# Fitting a nanobody to a saposin-like domain

Our target is a saposin B-type domain-containing protein from the beetle Diabrotica balteata, possibly just one domain of it. The site is mostly helical, with a leucine-rich patch beside polar and acidic side chains.

Target sequence: MKTTLFLAVLACVGLTVYGQKNDFFCDTCVSFATAIQNFVKEEIPLDQVEKDAQALCDLLPGDLKTFCEKDLLPEVEKIYNAVSSTSPQEICQDLELC

Starting nanobody: QVQLQESGGGLVQAGGSLRLSCAASGNISDFIYVGWYRQAPGKEREFVAGILGGIIFYADSVKGRFTISRDNAKNTVYLQMNSLKPEDTAVYYCAAVYSKSPTTYWGQGTQVTVSS

The predicted pose of the binder on its target:
Amino acid sequence: MKTTLFLAVLACVGLTVYGQKNDFFCDTCVSFATAIQNFVKEEIPLDQVEKDAQALCDLLPGDLKTFCEKDLLPEVEKIYNAVSSTSPQEICQDLELC
Amino acid sequence: QVQLQESGGGLVQAGGSLRLSCAASGNISDFIYVGWYRQAPGKEREFVAGILGGIIFYADSVKGRFTISRDNAKNTVYLQMNSLKPEDTAVYYCAAVYSKSPTTYWGQGTQVTVSS
Repeated sequence: MKTTLFLAVLACVGLTVYGQKNDFFCDTCVSFATAIQNFVKEEIPLDQVEKDAQALCDLLPGDLKTFCEKDLLPEVEKIYNAVSSTSPQEICQDLELC
Repeated sequence: QVQLQESGGGLVQAGGSLRLSCAASGNISDFIYVGWYRQAPGKEREFVAGILGGIIFYADSVKGRFTISRDNAKNTVYLQMNSLKPEDTAVYYCAAVYSKSPTTYWGQGTQVTVSS
């Protein structure tokens, strides 16, 4: 299974405290899926989770916002249905974002 | 419903430090995301630092100088700003996304002025 870092062009966005460069997309996916898991625990319905996810993407900087909007938002329903039985880490691996 | 209030801004000389606080009326342990943004006169608002879950992000221009943190006991998010430069002059805002509400909450802002 390939854990491919997608291009050096995204490597130096300046999001560095957590670690390095290319891990940010995987880490962002895991944090996003964990947020959805928390919404599911709070019994927030899917349509509201989709709105909350959009609002979250709007706050992220630069390339993370683009990644959130283009690679994470389309998967919200899949993540929503999976978090009760599959960990956020595994979900992001299945989406090939880790 | 949830209110955010920034404080700690002021006038400081270049090379100096300030700590901004973002106090919340709701429980910050329920925040999925909290971040700091700034807007200088005549410029677009820009991202400074944020916490998403357990992950912390910084803008390149502040990396190594600014530290975002939160203190759940005081229900407050902080931005420690060190080695301040004149280009850090701006109104600083905190923003949050709450796990139980569908909206982004913004504070009213606090002015930071860095003199040379």

Every structure and outcome here comes from a structural model, so treat each as likely but untested. Numbering runs sequentially along each chain, without an antibody scheme.

At the start, binder Y33, Y37, T104 and W106 gather around target L59, while binder I32 rests on target A35 and F39. Each step makes swaps in the incumbent, the best binder so far, and is compared with it.

## Around the leucine patch

We begin with I32F and A95L, whose predicted effect is negative. Binder F32 trades target F39 for L56, and binder L95 reaches target L59 as binder Y33 loses it. The extra bulk seems merely to redistribute the packing.

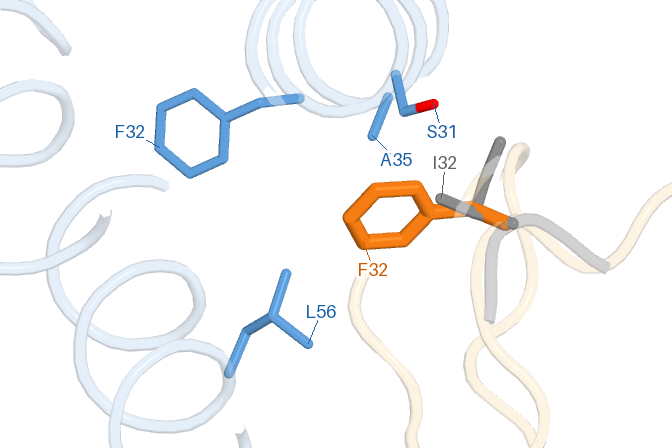
I32F near target A35 and L56, with the old binder laid onto the new pose, the old side chain gray, the new orange and target residues blue. In every panel, a dashed line is a polar contact in that particular model; some don't hold up in repeat predictions, and the text doesn't count them.

With F57Y and V97I, the modelled interface improves greatly. Binder Y57 keeps the ring on target L64 and adds a hydrogen bond to T28. Binder V97 only grazed the patch, whereas the larger isoleucine settles against target A55, L56 and L59. Either could explain the gain, and both are carried forward.

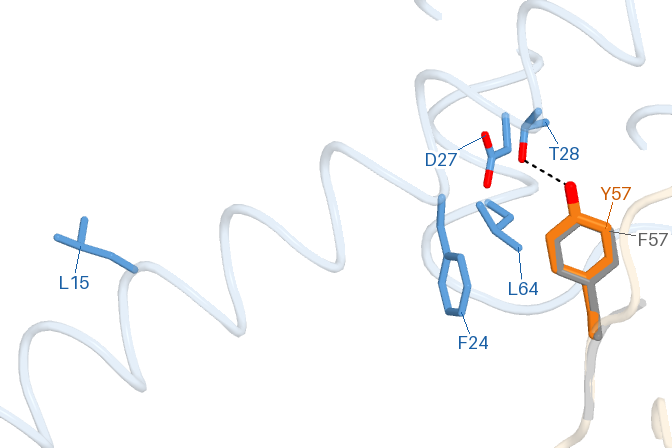
F57Y beside target F24, T28 and L64.

Next, I32F with Y33W is predicted to be harmful. Binder F32 spreads onto target F32, D52, A53 and L56, but binder W33 exchanges target L59 for L60. Touching more of the target need not mean fitting it better.

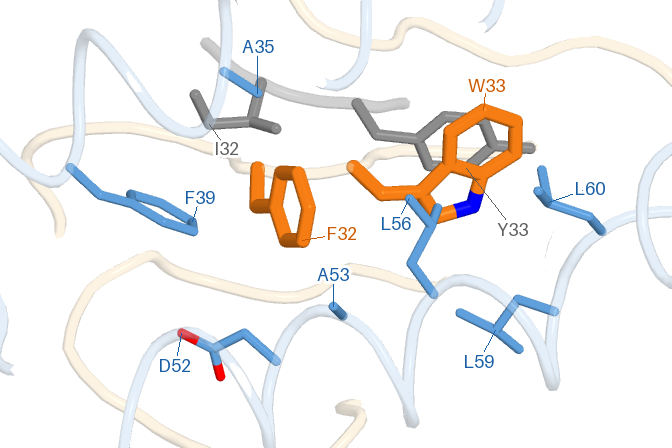
I32F and Y33W with target A35, F39, L56, L59 and L60.

Y33L, L52P, S99G and T103D together have a strongly negative predicted effect. The model cannot place this binder reliably. Proline lacks an amide hydrogen and might disturb binder L52's backbone hydrogen bond to target S31, but no swap is isolated.

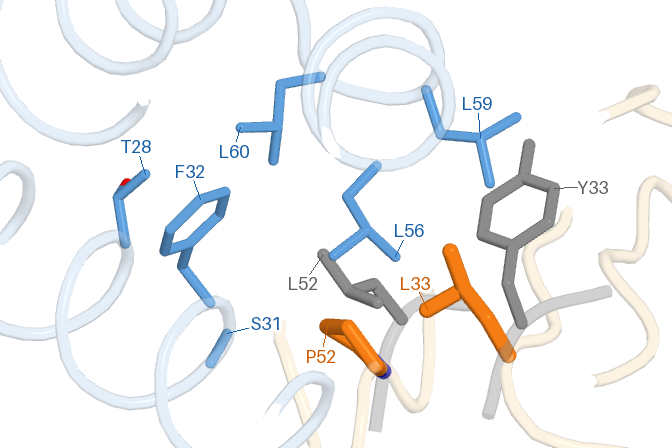
L52P and Y33L near target S31, L56 and L59.

The modelled interface deteriorates with D30W and I97Y. Binder W30 removes a negative charge near target E42 but finds no lasting partner. Binder Y97 hydrogen-bonds to target D52 and gives up L59, while binder Y33 loses target L56. The polar gain may not repay the lost hydrophobic packing.

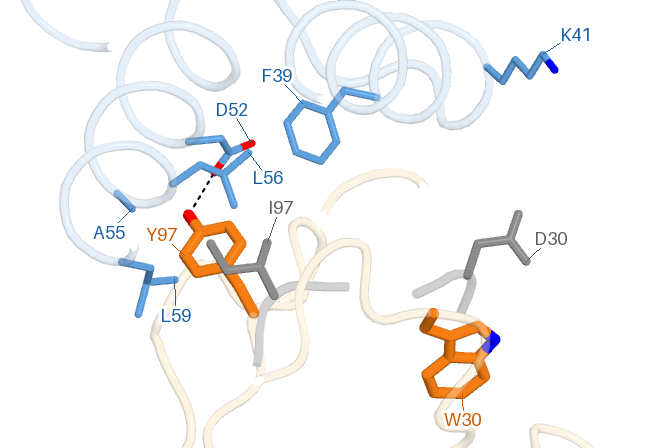
I97Y and D30W with target F39, D52, L56 and L59.

L52W with Y57S is predicted to be very harmful. The docking becomes uncertain, so we can only infer a cause: tryptophan may crowd the space by target S31 and L56, while serine removes the ring that covered target L64.

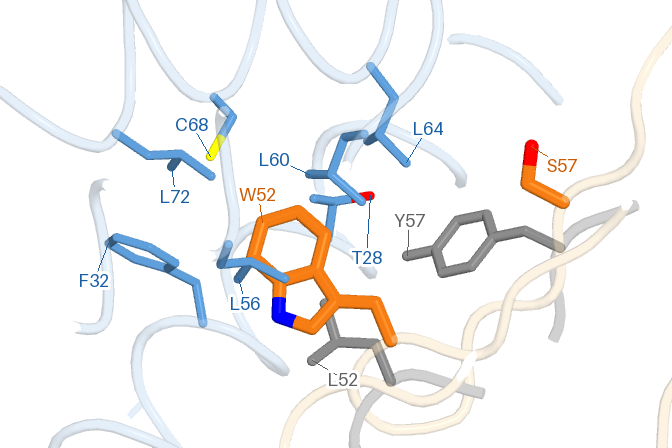
L52W and Y57S near target T28, L56 and L64.

## The polar rim and CDR3

Now take I55T and T103G, for which the predicted effect is positive. Binder I55 lay against the charged target D27; threonine instead hydrogen-bonds to target S31. Binder T103 only brushed target D52, and glycine bonds to it through the backbone. Both changes suit polar surroundings, and both join the incumbent.

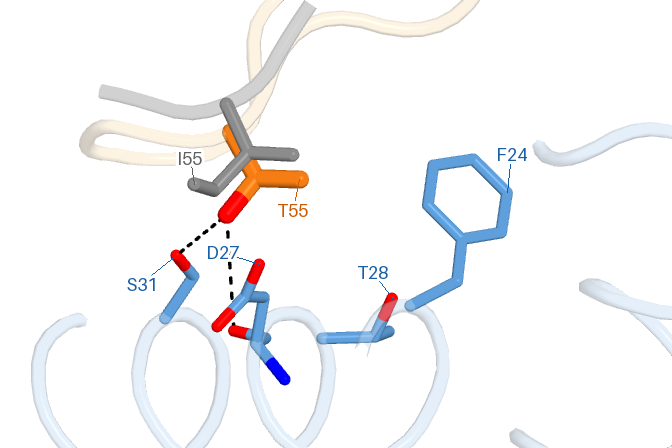
I55T beside target D27 and S31.

With Y33V and S99Y, the modelled interface deteriorates sharply. Both positions keep their partners, target L56 and L59 for binder V33 and target N38 for binder Y99. Elsewhere, binder T55 loses its hydrogen bond and binder L52 leaves target L56, suggesting a shifted fit.

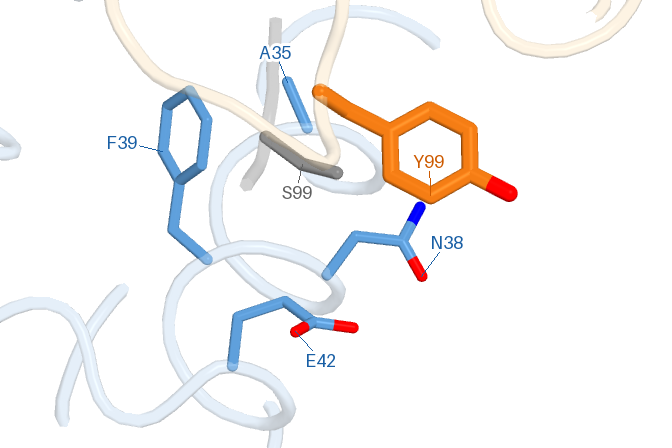
S99Y beside target N38, F39 and E42.

The predicted effect of Y33I with S99H is also strongly negative. Binder I33 trades target L56 for L60, and binder H99 adds target E42 to its contact with N38. Again binder T55's hydrogen bond disappears, so these swaps may unsettle the neighbouring loop.

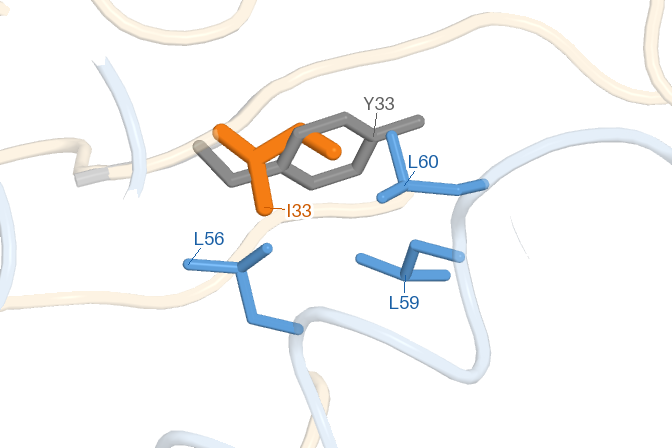
Y33I against target L56, L59 and L60.

I32T, G53L, K100H and P102R are jointly predicted to be harmful. Binder L53 gains target T34 and A35, and binder H100 stays on target E42. However, binder T32 nearly lets go of target A35 and F39, and binder R102 hydrogen-bonds to target Q48 but abandons F39 and I44. Uncovering that hydrophobic surface is a plausible cost.

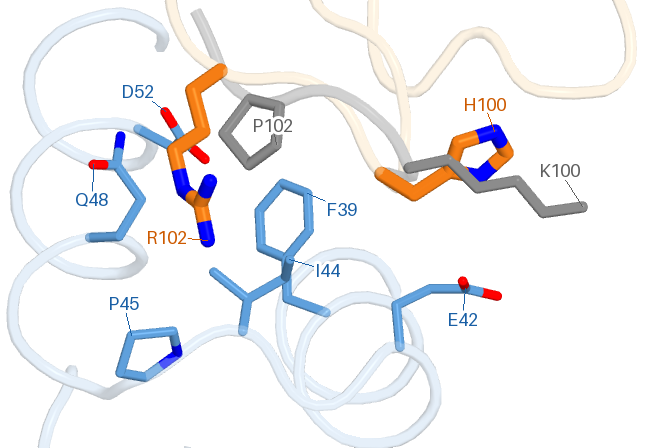
P102R and K100H near target F39, E42, I44 and Q48.

D30V, G53D, S99T and P102G are jointly predicted to be helpful. Binder V30, with no charge to repel an acid, now lies against target N38 and E42, and binder D53 meets target S31 and T34. Binder T99 extends from target N38 to F39 and hydrogen-bonds to E42, perhaps offsetting the packing lost with binder P102. The credit cannot be divided, and all four swaps are kept.

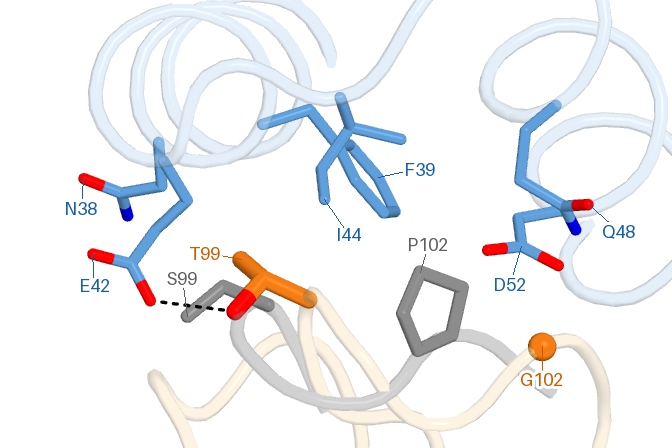
S99T and P102G with target N38, F39, E42 and Q48.

## The loops along the target helices

F31Q with T55Q is predicted to be harmless, though no advance, so the incumbent stays. Binder position 31 hardly engages the target either way. Binder Q55 rests on target D27, losing threonine's hydrogen bonds to that residue's backbone and to S31. A new salt bridge from binder K100 to target E42 may compensate.

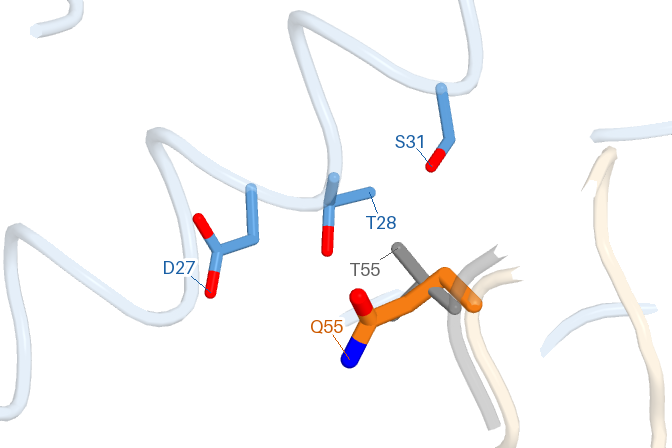
T55Q beside target D27, T28 and S31.

For V30N and Y33F, the predicted effect is negative. Binder F33 touches the same leucines as tyrosine, so its contacts reveal no cost for the missing hydroxyl. Binder N30 leaves target N38 and hydrogen-bonds to E42, while binder T99 loses its own bond there, possibly through competition.

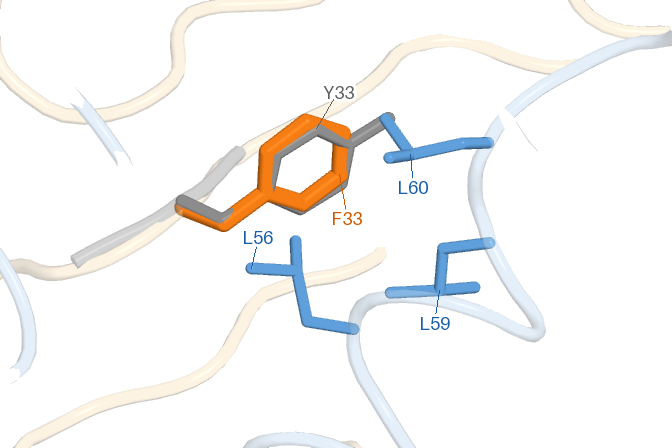
Y33F against target L56, L59 and L60.

The modelled interface deteriorates badly with Y33Q, L52I, T99Y and G102V. No dependable binding arrangement emerges. A polar glutamine looks ill suited to the target's leucines, though any of the swaps could contribute.

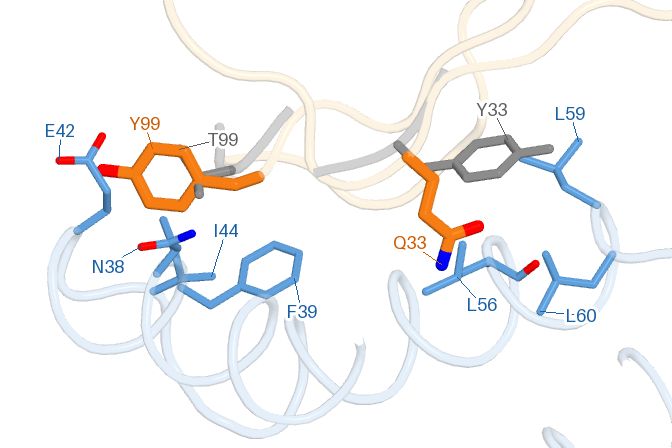
T99Y and Y33Q near target E42, L56 and L59, with the variant laid onto the earlier design's pose.

Combining I32W, D53I, G54D and G102L is predicted to be harmful. Binder W32 extends to target D52, A53 and L56, binder I53 adds target A35, and binder L102 meets target Q48; binder D54 remains marginal. Yet binder T99 loses its hydrogen bond and binder Y57 its packing on target T28. The bulk may displace better contacts.

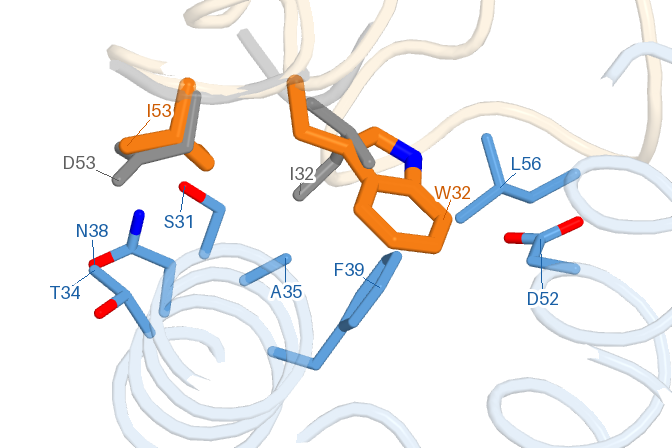
I32W and D53I with target S31, T34, A35, F39 and L56.

I32V, Y33L, D53N and T55H have a strongly negative predicted effect. Binder N53 gains hydrogen bonds to target N38 and the S31 backbone, but binder H55 loses those threonine made. Binder V32 releases target A35 and binder L33 releases target L60, so the smaller side chains probably leave the hydrophobic surface underfilled.

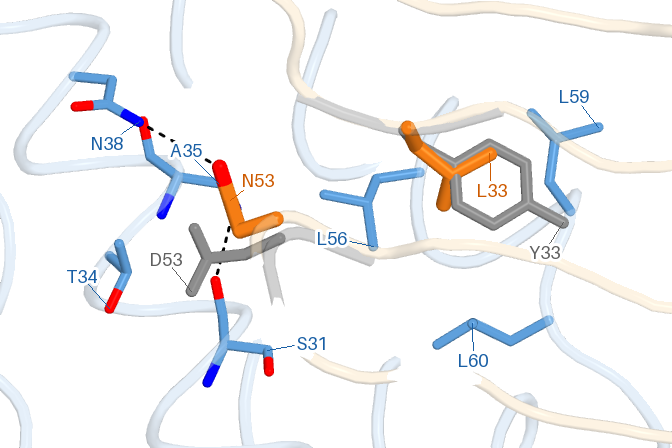
D53N and Y33L with target S31, N38, L56 and L60.

With T55S and K100R, the modelled interface holds about level, and the incumbent remains. Serine preserves threonine's hydrogen bonds to target D27 and S31. Binder R100 adds a salt bridge and a bond to the backbone at target E42, and touches I44, yet these bring no evident gain.

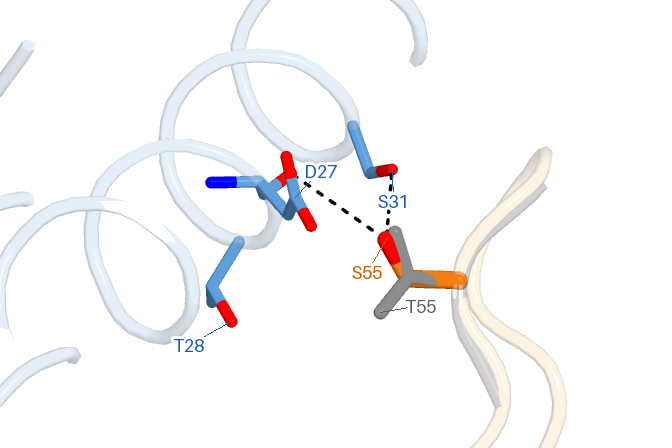
T55S beside target D27, T28 and S31.

The predicted effect of F31W, I32V, Y33L and L52R is severely negative. The binder's position is again unresolved. Arginine would bring a charge where leucine covered target L56, and the smaller side chains at binder positions 32 and 33 may add to the trouble.

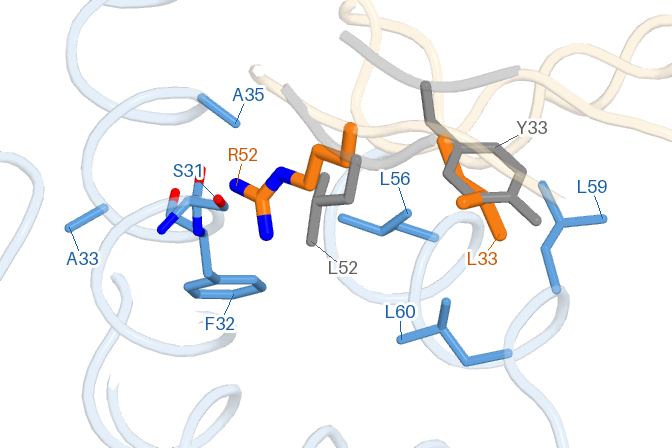
L52R and Y33L near target S31, L56 and L59, with the variant laid onto the earlier design's pose.

Under Y98I and T99Y, the modelled interface deteriorates. Binder position 98 had little contact to lose. Binder Y99 still covers target N38, F39 and E42 but lacks threonine's hydrogen bond, and binder V30 comes away from the target, perhaps crowded out by the ring.

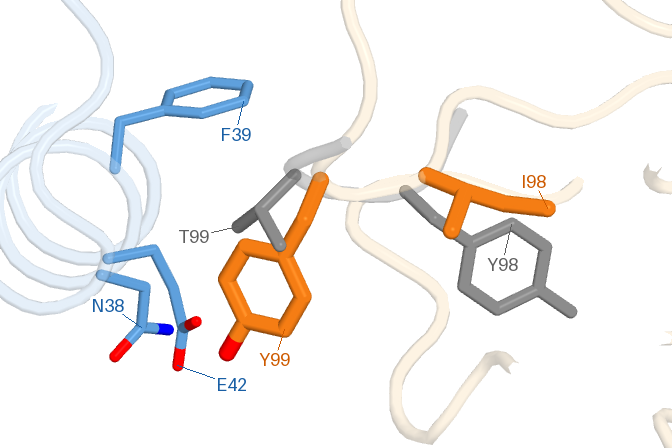
T99Y and Y98I near target N38, F39 and E42.

## The whole interface

The best design carries F57Y, V97I, I55T, T103G, D30V, G53D, S99T and P102G. Its modelled interface improves greatly on the start, and the prediction of its pose is confident.

Final nanobody: QVQLQESGGGLVQAGGSLRLSCAASGNISVFIYVGWYRQAPGKEREFVAGILDGTIYYADSVKGRFTISRDNAKNTVYLQMNSLKPEDTAVYYCAAIYTKSGGTYWGQGTQVTVSS

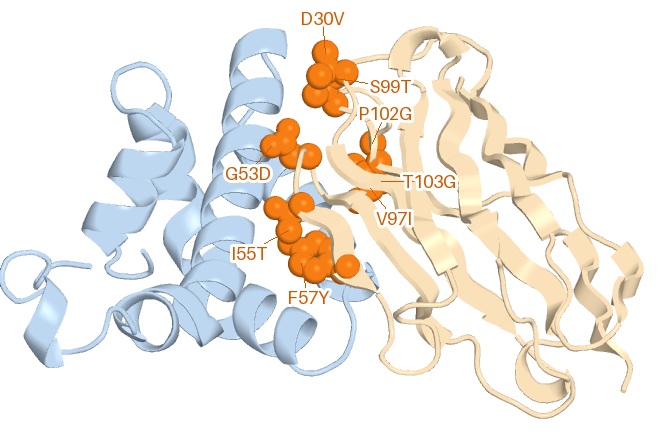
The final complex, with the target pale blue, the binder pale orange and side chains that differ from the start as orange spheres.

So what does this target want? The predictions favor close hydrophobic cover of target L56, L59 and L60, centred on binder Y33 and supported by L52, I97, Y37, T104 and W106. They favor a medium aliphatic side chain, binder I32, on target A35 and F39, and a ring with a hydroxyl, binder Y57, spanning target L64 and T28.

At the rim, they favor small hydrogen-bonding groups: threonine or serine at binder 55 for target D27 and S31, threonine at binder 99 for target E42, and the backbone of binder G103 for target D52. Near target E42, valine at binder 30 and lysine or arginine at binder 100 fit well.

The predictions argue against replacing binder Y33, L52 or I32, and against rings at binder 99. Every step that did so fared worse, although these swaps always came with others. Above all, they discourage adding bulk or hydrogen bonds at the expense of existing packing.